# Designing an antibody against a putative Se/S carrier protein-like domain-containing protein

Target sequence: MKTYYVLFPNHMNAIRLKEILTRRNYRVTIVPTPRELSASCGISLLICEEDIDDIKAIIEKKRVETLGIASIEKATCPMKD

Starting antibody Fv, numbered sequentially along each chain: VH: QVQLVQSGAEVKKPGSSVKVSCKASGGKVRYFEISWVRQAPGQGLEWMGWIRAIRGKTNYAQKFQGRVIITADESSNTAYMELNSLKSEDTAVYYCAKNLADIIWGGKGPPPLILDIWGQGTMVTVSS VL: DIVLTQTPLSLPVSLGDQASISCRSSQSLVDSNGNTYLHWYLQKPGQSPKLLIYKVSNRESGVPDRFSGSGSGTDFTLKISRVEAEDLGVYFCSQSYDTSTLTFGAGTKLELK

Computed backbone of the complex, before any changes:
Amino acid sequence: MKTYYVLFPNHMNAIRLKEILTRRNYRVTIVPTPRELSASCGISLLICEEDIDDIKAIIEKKRVETLGIASIEKATCPMKD
Amino acid sequence: QVQLVQSGAEVKKPGSSVKVSCKASGGKVRYFEISWVRQAPGQGLEWMGWIRAIRGKTNYAQKFQGRVIITADESSNTAYMELNSLKSEDTAVYYCAKNLADIIWGGKGPPPLILDIWGQGTMVTVSS
Amino acid sequence: DIVLTQTPLSLPVSLGDQASISCRSSQSLVDSNGNTYLHWYLQKPGQSPKLLIYKVSNRESGVPDRFSGSGSGTDFTLKISRVEAEDLGVYFCSQSYDTSTLTFGAGTKLELK
Repeated sequence: MKTYYVLFPNHMNAIRLKEILTRRNYRVTIVPTPRELSASCGISLLICEEDIDDIKAIIEKKRVETLGIASIEKATCPMKD
Repeated sequence: QVQLVQSGAEVKKPGSSVKVSCKASGGKVRYFEISWVRQAPGQGLEWMGWIRAIRGKTNYAQKFQGRVIITADESSNTAYMELNSLKSEDTAVYYCAKNLADIIWGGKGPPPLILDIWGQGTMVTVSS
Repeated sequence: DIVLTQTPLSLPVSLGDQASISCRSSQSLVDSNGNTYLHWYLQKPGQSPKLLIYKVSNRESGVPDRFSGSGSGTDFTLKISRVEAEDLGVYFCSQSYDTSTLTFGAGTKLELK
């Protein structure tokens, strides 16, 4: 099962996007950046595959600075918190 | 799940070119970062370069810059490595290998080169 | 260019032995965020290389816990707590420090004595 992450150059953009997506009722979780992925700030947003197209559009419209979206093979989807 | 299947062995003359294919299944090559690694008989591993297929971006090891061309074709789900101006020292097994992480969008922060899935290898023999 | 030096080049063992393989880098593999870009691969006879350990100590899925990686900065070690027949082959360390290029060590052949 693949897990999907939005990667960021800094904490501020990660927190900002998390807030935007949460207000729009997307399932999104701040997580430590997986060891398979090398990002500058050490945190990322774990997102669902089905939301990727919507999230890309929001990132562009709101001009959130990101390093892109990457995926890795993992056993589980994001936990519900 | 993801598998990489390479084209068959080739015998080439010095000065010619070879193009090795690497067909993906269980995933879309569009999202892959594919490296090419070669191994001369009885020798170690030598990284040649990669392609990040989603944007067609490539990077080549300095040793191969100007001789290697790495491409990807989404419609056939296949990556290719072409090596030009072959010499006898290019005799080797050529592997394609997929980075552990997929690049879904953007790709400004590339993942580290960690090669998870490997093709079976393609023997290329260069002899006069 | 970053050079990786593996020692020993050949390591004869009996089944059940503990094995230790060293990889030394010509420069630090630690970035400004504390990430360390040293990885280990095993190539069994007649097979393609297989990822064992990435970023010093992280075992790839399906790799037994008798394999462990350690090290810091420039000096790295792969240990096998109890060698099994399926562990025989050539071990390569690799580095991807600048994330755009990759190099390999010369390899360490683990073989029966």

All structures here are computed, so every effect on binding is a prediction, not a measurement.

## The near end of the CDR-H3 loop

Problem: Is heavy-chain Ala101Tyr tolerated without loss of predicted affinity?

Solution: No, predicted affinity falls sharply. The alanine lightly touches target Glu36, Leu37, Ser71 and Ile72, whereas the mutant cannot be placed reliably on the target. The ring may be hard to accommodate in this version of the loop. The starting design remains the template, the best design so far on which each mutant is built.

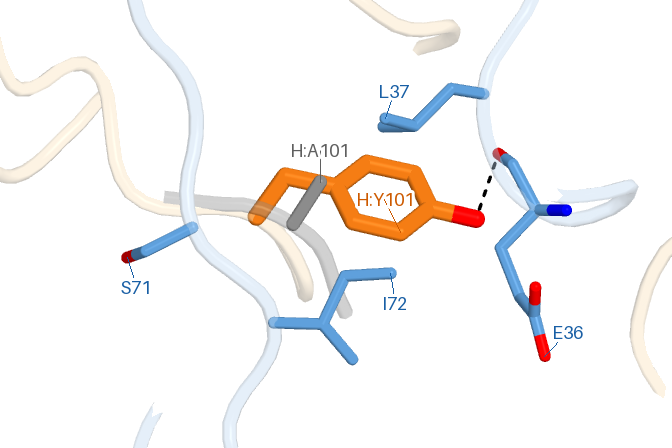
Heavy-chain Ala101Tyr, with the old side chain gray, the new one orange, and target Glu36, Leu37, Ser71 and Ile72 blue. Dashes in these pictures mark polar contacts in a single prediction; some don't hold up in repeat predictions, and the text doesn't count them.

Problem: Categorise heavy-chain Asp102Ser: is it predicted to enhance affinity, reduce it, or be neutral?

Solution: It is predicted to reduce affinity. Aspartate forms a salt bridge with target Lys2 and a backbone hydrogen bond with target Ser71. The mutant has no dependable binding geometry, but serine is uncharged, so losing the salt bridge is a plausible cause. The aspartate stays.

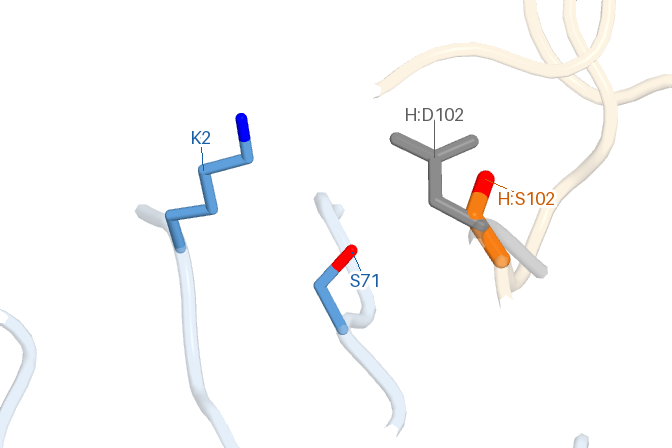
Heavy-chain Asp102Ser beside target Lys2 and Ser71.

## Around the target's Arg35 to Ser40 loop

Problem: Is light-chain Tyr54Asn likely to make the binder stickier toward the target?

Solution: No, predicted binding is about unchanged. This framework tyrosine lies against target Arg35 and Glu36 and hydrogen-bonds to the latter, while asparagine only grazes Arg35. The ring's contacts therefore seem dispensable, though the template keeps it.

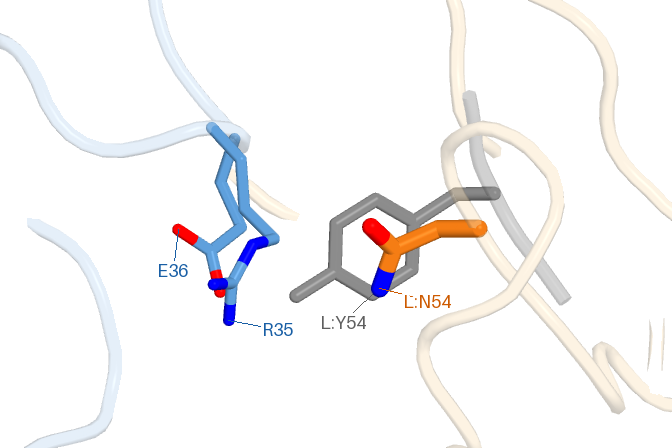
Light-chain Tyr54Asn beside target Arg35 and Glu36.

Problem: Is heavy-chain Pro112Tyr tolerated without loss of predicted affinity?

Solution: Yes, and predicted affinity even improves. The CDR-H3 proline rests on target Leu37 and Ser38, and tyrosine covers Leu37 and Ala39. Heavy-chain Trp105 gains contact with target Gly68, although heavy-chain Gly109 loses its backbone hydrogen bond to target Leu67. A broad ring may suit this stretch of the target, or removing proline may let the binder's loop resettle. The swap joins the template.

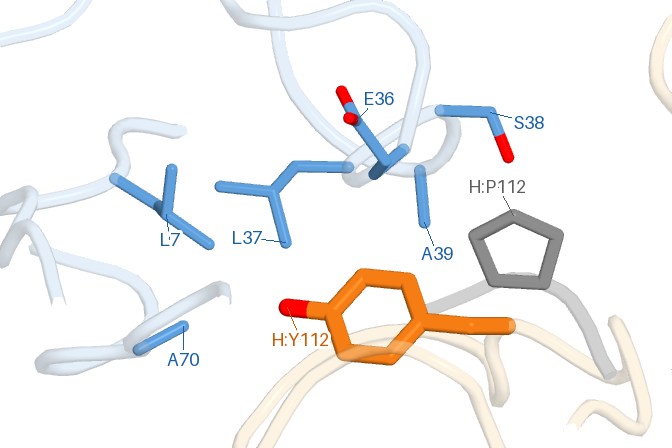
Heavy-chain Pro112Tyr among target residues including Leu37, Ser38 and Ala39.

Problem: Categorise the predicted effect of light-chain Asn33Asp: affinity-enhancing, affinity-reducing, or affinity-neutral?

Solution: Affinity-reducing, in the model. This CDR-L1 asparagine skims target Ser40 and Cys41, and aspartate skims Ala39 instead. Such faint contacts explain little, though a new charge without a partner could be costly. The swap is dropped.

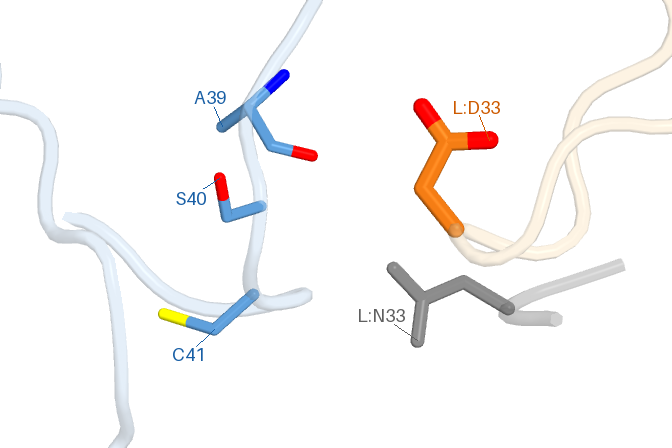
Light-chain Asn33Asp near target Ala39, Ser40 and Cys41.

## The CDR-H3 tip and the light-chain framework

Problem: Is heavy-chain Gly106Arg/Gly109Gln with light-chain Tyr54Leu likely to make the binder stickier?

Solution: No, binding is expected to stay about the same. Both glycines make only faint contact around target Leu67. The arginine now hydrogen-bonds to target Thr66 and leans on Leu67 and Gly68, while the glutamine bonds to the backbone of target Ser38. The leucine, however, gives up the tyrosine's packing. New polar contacts may merely repay the cost of shedding water. The template stands.

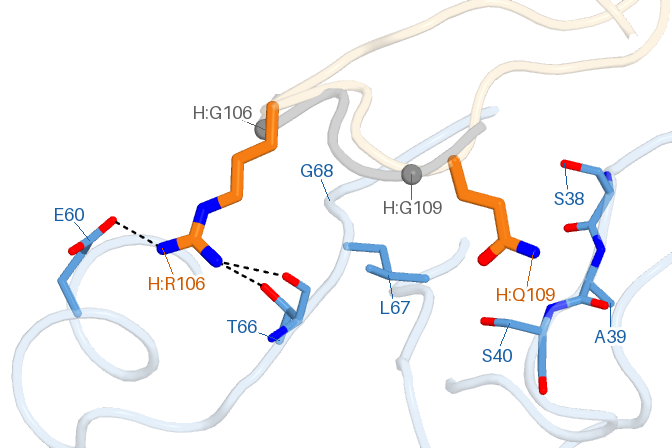
Heavy-chain Gly106Arg/Gly109Gln among target residues including Ser38, Ala39, Thr66, Leu67 and Gly68.

Problem: Is heavy-chain Ile103Tyr/Lys108Ile with light-chain Tyr54Glu tolerated without loss of predicted affinity?

Solution: No, much of the predicted affinity is lost. Heavy-chain position 103 remains marginal to target Ile69 and Ala70, and position 108 keeps its backbone bond to target Leu67 but stops packing there. The glutamate forms a salt bridge with target Arg35 yet sits near the like-charged Glu36. Repulsion may contribute, but the binder also shifts on the target, and no single swap can be blamed. None is kept.

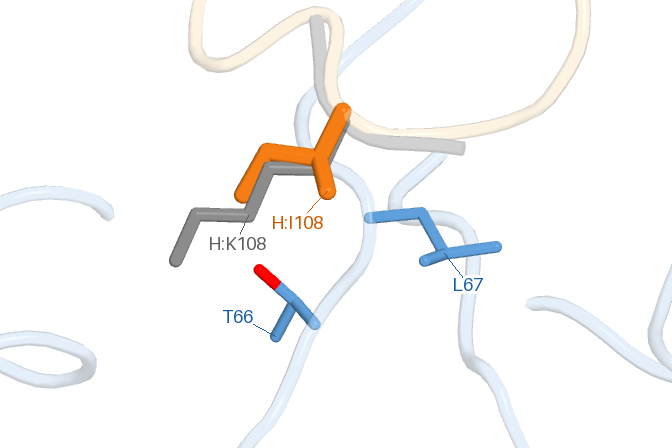
Heavy-chain Lys108Ile beside target Thr66 and Leu67.

## Along the target's Leu67 to Ile72 strand

Problem: Categorise heavy-chain Ala101Trp: is it predicted to enhance affinity, reduce it, or be neutral?

Solution: It is predicted to reduce affinity greatly. Alanine only brushes the target, whereas tryptophan presses against target Glu36, Leu37, Ala70 and Ile72. The added contacts do not explain the loss, although fitting so large a ring might strain this template's loop. The swap is dropped.

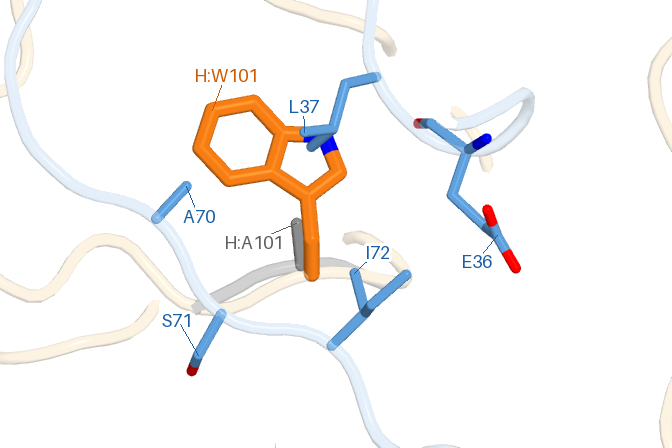
Heavy-chain Ala101Trp with target Glu36, Leu37, Ala70, Ser71 and Ile72.

Problem: Is heavy-chain Ala101Ser/Lys108Thr/Ile114Glu likely to make the binder stickier?

Solution: No, it is predicted to be less sticky. Serine makes light contacts much as alanine does. Threonine keeps the backbone bond to target Leu67 but loses the lysine's packing, and glutamate brings a negative charge near target Glu36. Either of these could hurt, but their effects are not separated. The template is unchanged.

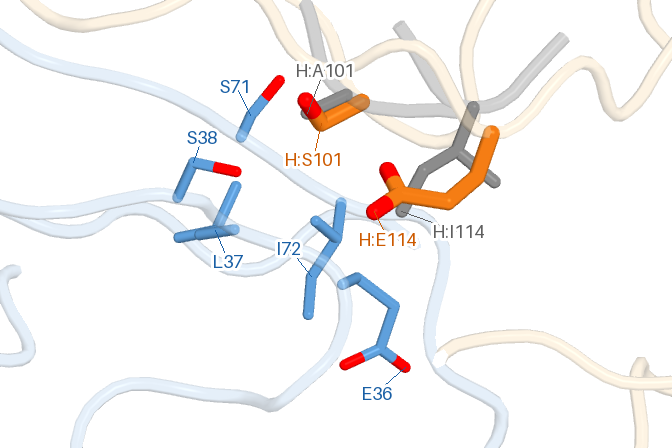
Heavy-chain Ala101Ser/Ile114Glu with target Glu36, Leu37, Ser38, Ser71 and Ile72.

Problem: Is heavy-chain Gly109Ile tolerated without loss of predicted affinity?

Solution: Yes, and modelled affinity even rises. Glycine hardly reaches target Leu67, but isoleucine nestles against target Leu7, Leu67, Gly68 and Ile69. It also makes a backbone hydrogen bond to Leu67, as heavy-chain Gly107 loses its own. Covering this hydrophobic patch probably drives the gain, perhaps helped by new hydrogen bonds from heavy-chain Tyr112 and light-chain Lys55 to target Ser38. The swap joins the template.

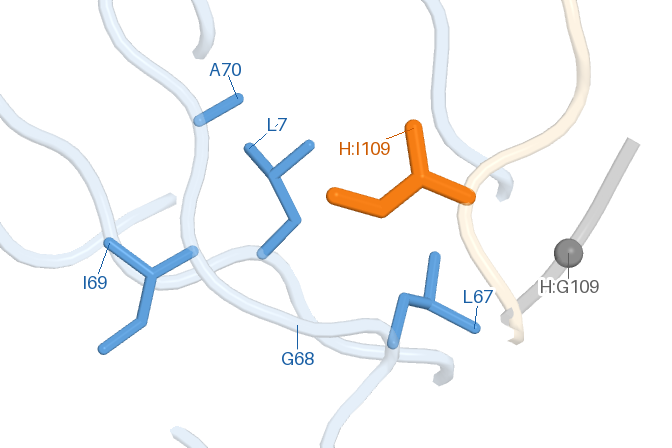
Heavy-chain Gly109Ile with target Leu7, Leu67, Gly68, Ile69 and Ala70.

Problem: Categorise the predicted effect of heavy-chain Ala101Tyr/Gly106Asp/Gly107Leu: affinity-enhancing, affinity-reducing, or affinity-neutral?

Solution: Affinity-enhancing, by prediction. The original residues touch the target only lightly. Tyrosine now lies against target Glu36 and Leu37, leucine adds packing and a backbone hydrogen bond at target Leu67, and aspartate remains peripheral. The same tyrosine swap fares very poorly in the starting design, so its effect seems to depend on the surrounding loop. No swap earns the credit alone, and all three enter the template.

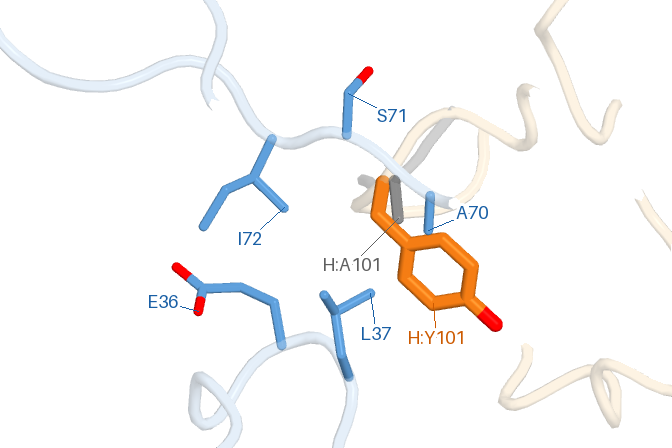
Heavy-chain Ala101Tyr with target Glu36, Leu37, Ala70, Ser71 and Ile72.

Problem: Is heavy-chain Leu107Ser likely to make the binder stickier?

Solution: No, computed binding is about the same. Serine preserves both the packing and the backbone hydrogen bond with target Leu67, suggesting that the main chain matters more here than a large hydrophobic side chain. The template keeps leucine.

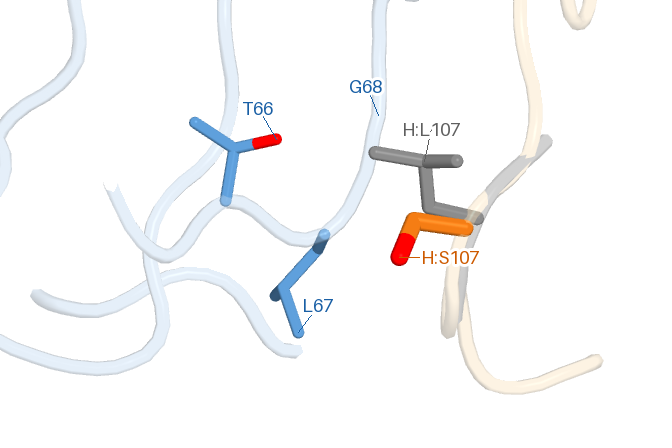
Heavy-chain Leu107Ser beside target Thr66, Leu67 and Gly68.

Problem: Is heavy-chain Asp102Met/Ile104Leu with light-chain Tyr37Ser tolerated without loss of predicted affinity?

Solution: No, predicted affinity drops steeply. In the template, the aspartate pairs with target Lys2, the isoleucine fits among target Tyr4, Ile52, Ile69, Ala70 and Ser71, and the CDR-L1 tyrosine just reaches target Ser38. The mutant yields no trustworthy complex to compare. Losing the salt bridge would agree with heavy-chain Asp102Ser, but the other swaps may also contribute. All are discarded.

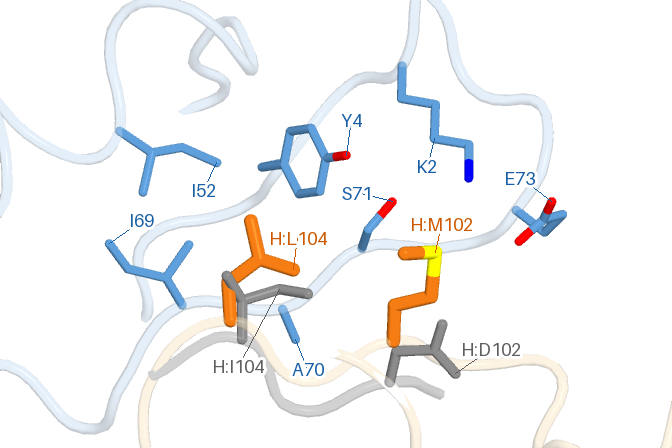
Heavy-chain Asp102Met/Ile104Leu among target residues including Lys2, Tyr4, Ile52, Ile69 and Ser71.

## The returning arm of CDR-H3

Problem: Categorise heavy-chain Ile109Pro: is it predicted to enhance affinity, reduce it, or be neutral?

Solution: It is predicted to reduce affinity severely. Isoleucine covers target Leu7, Leu67 and Gly68 and bonds to the Leu67 backbone, while proline holds no consistent contact. Heavy-chain Leu107 also leaves target Leu67 for Ile69 and Ala70. Proline's rigid ring and missing amide hydrogen probably disrupt pairing with the strand. Isoleucine stays.

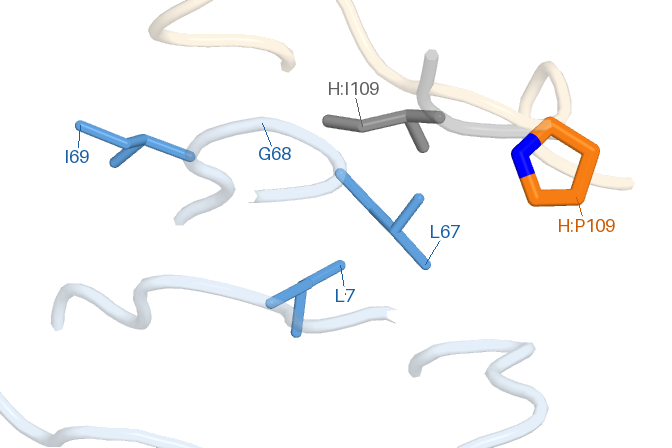
Heavy-chain Ile109Pro with target Leu7, Leu67, Gly68 and Ile69.

Problem: Is heavy-chain Tyr112Lys likely to make the binder stickier?

Solution: No, it is expected to be far less sticky. In this template tyrosine rests on target Ser38 and Ala39, whereas lysine only grazes Ser38. Heavy-chain Leu107 also loses its hold on target Leu67, and heavy-chain Ile109 its packing against target Leu7. The ring may brace the loop in a way that a flexible, charged side chain cannot. Tyrosine stays.

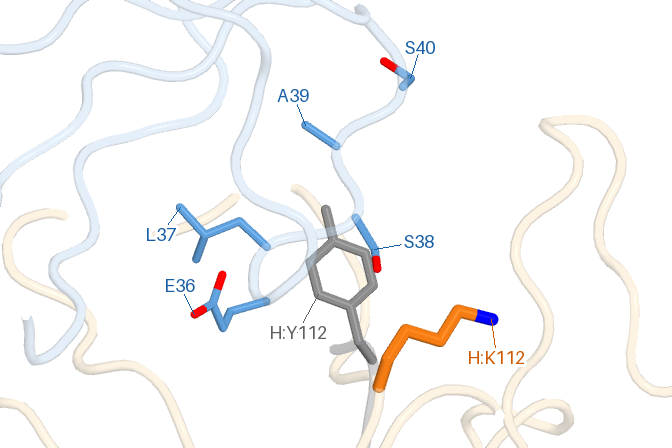
Heavy-chain Tyr112Lys beside target residues Glu36 through Ser40.

## The whole interface

The best design carries heavy-chain Ala101Tyr/Gly106Asp/Gly107Leu/Gly109Ile/Pro112Tyr. It is predicted to bind far better than the start, and its interface is modelled with confidence.

Final sequence: VH: QVQLVQSGAEVKKPGSSVKVSCKASGGKVRYFEISWVRQAPGQGLEWMGWIRAIRGKTNYAQKFQGRVIITADESSNTAYMELNSLKSEDTAVYYCAKNLYDIIWDLKIPPYLILDIWGQGTMVTVSS VL: DIVLTQTPLSLPVSLGDQASISCRSSQSLVDSNGNTYLHWYLQKPGQSPKLLIYKVSNRESGVPDRFSGSGSGTDFTLKISRVEAEDLGVYFCSQSYDTSTLTFGAGTKLELK

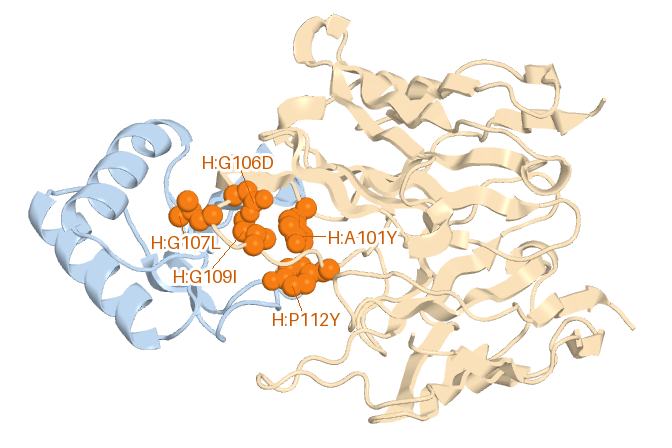
The final complex, with the target pale blue, the binder pale orange, and side chains that differ from the start as orange spheres.

The predictions favor a CDR-H3 whose backbone pairs with target Leu67, Ile69 and Ser71. On the heavy chain, they favor aspartate at 102 opposite target Lys2, a branched hydrophobic residue at 109 against target Leu7 and Leu67, and tyrosine at 112 over target Ser38 and Ala39. Heavy-chain Ile104 and Trp105 supply broad packing, the latter against the target helix bearing Lys56, Ile59 and Glu60, though neither is tested alone.

There appears to be more freedom at heavy-chain 107, which accepts serine, and light-chain 54, which accepts asparagine. A ring at heavy-chain 101 is accommodated only alongside other loop changes. The predictions argue against proline at heavy-chain 109, lysine at heavy-chain 112, removing the charge at heavy-chain 102 and, more tentatively, adding acidic side chains beside the target's Glu36 to Ser40 stretch.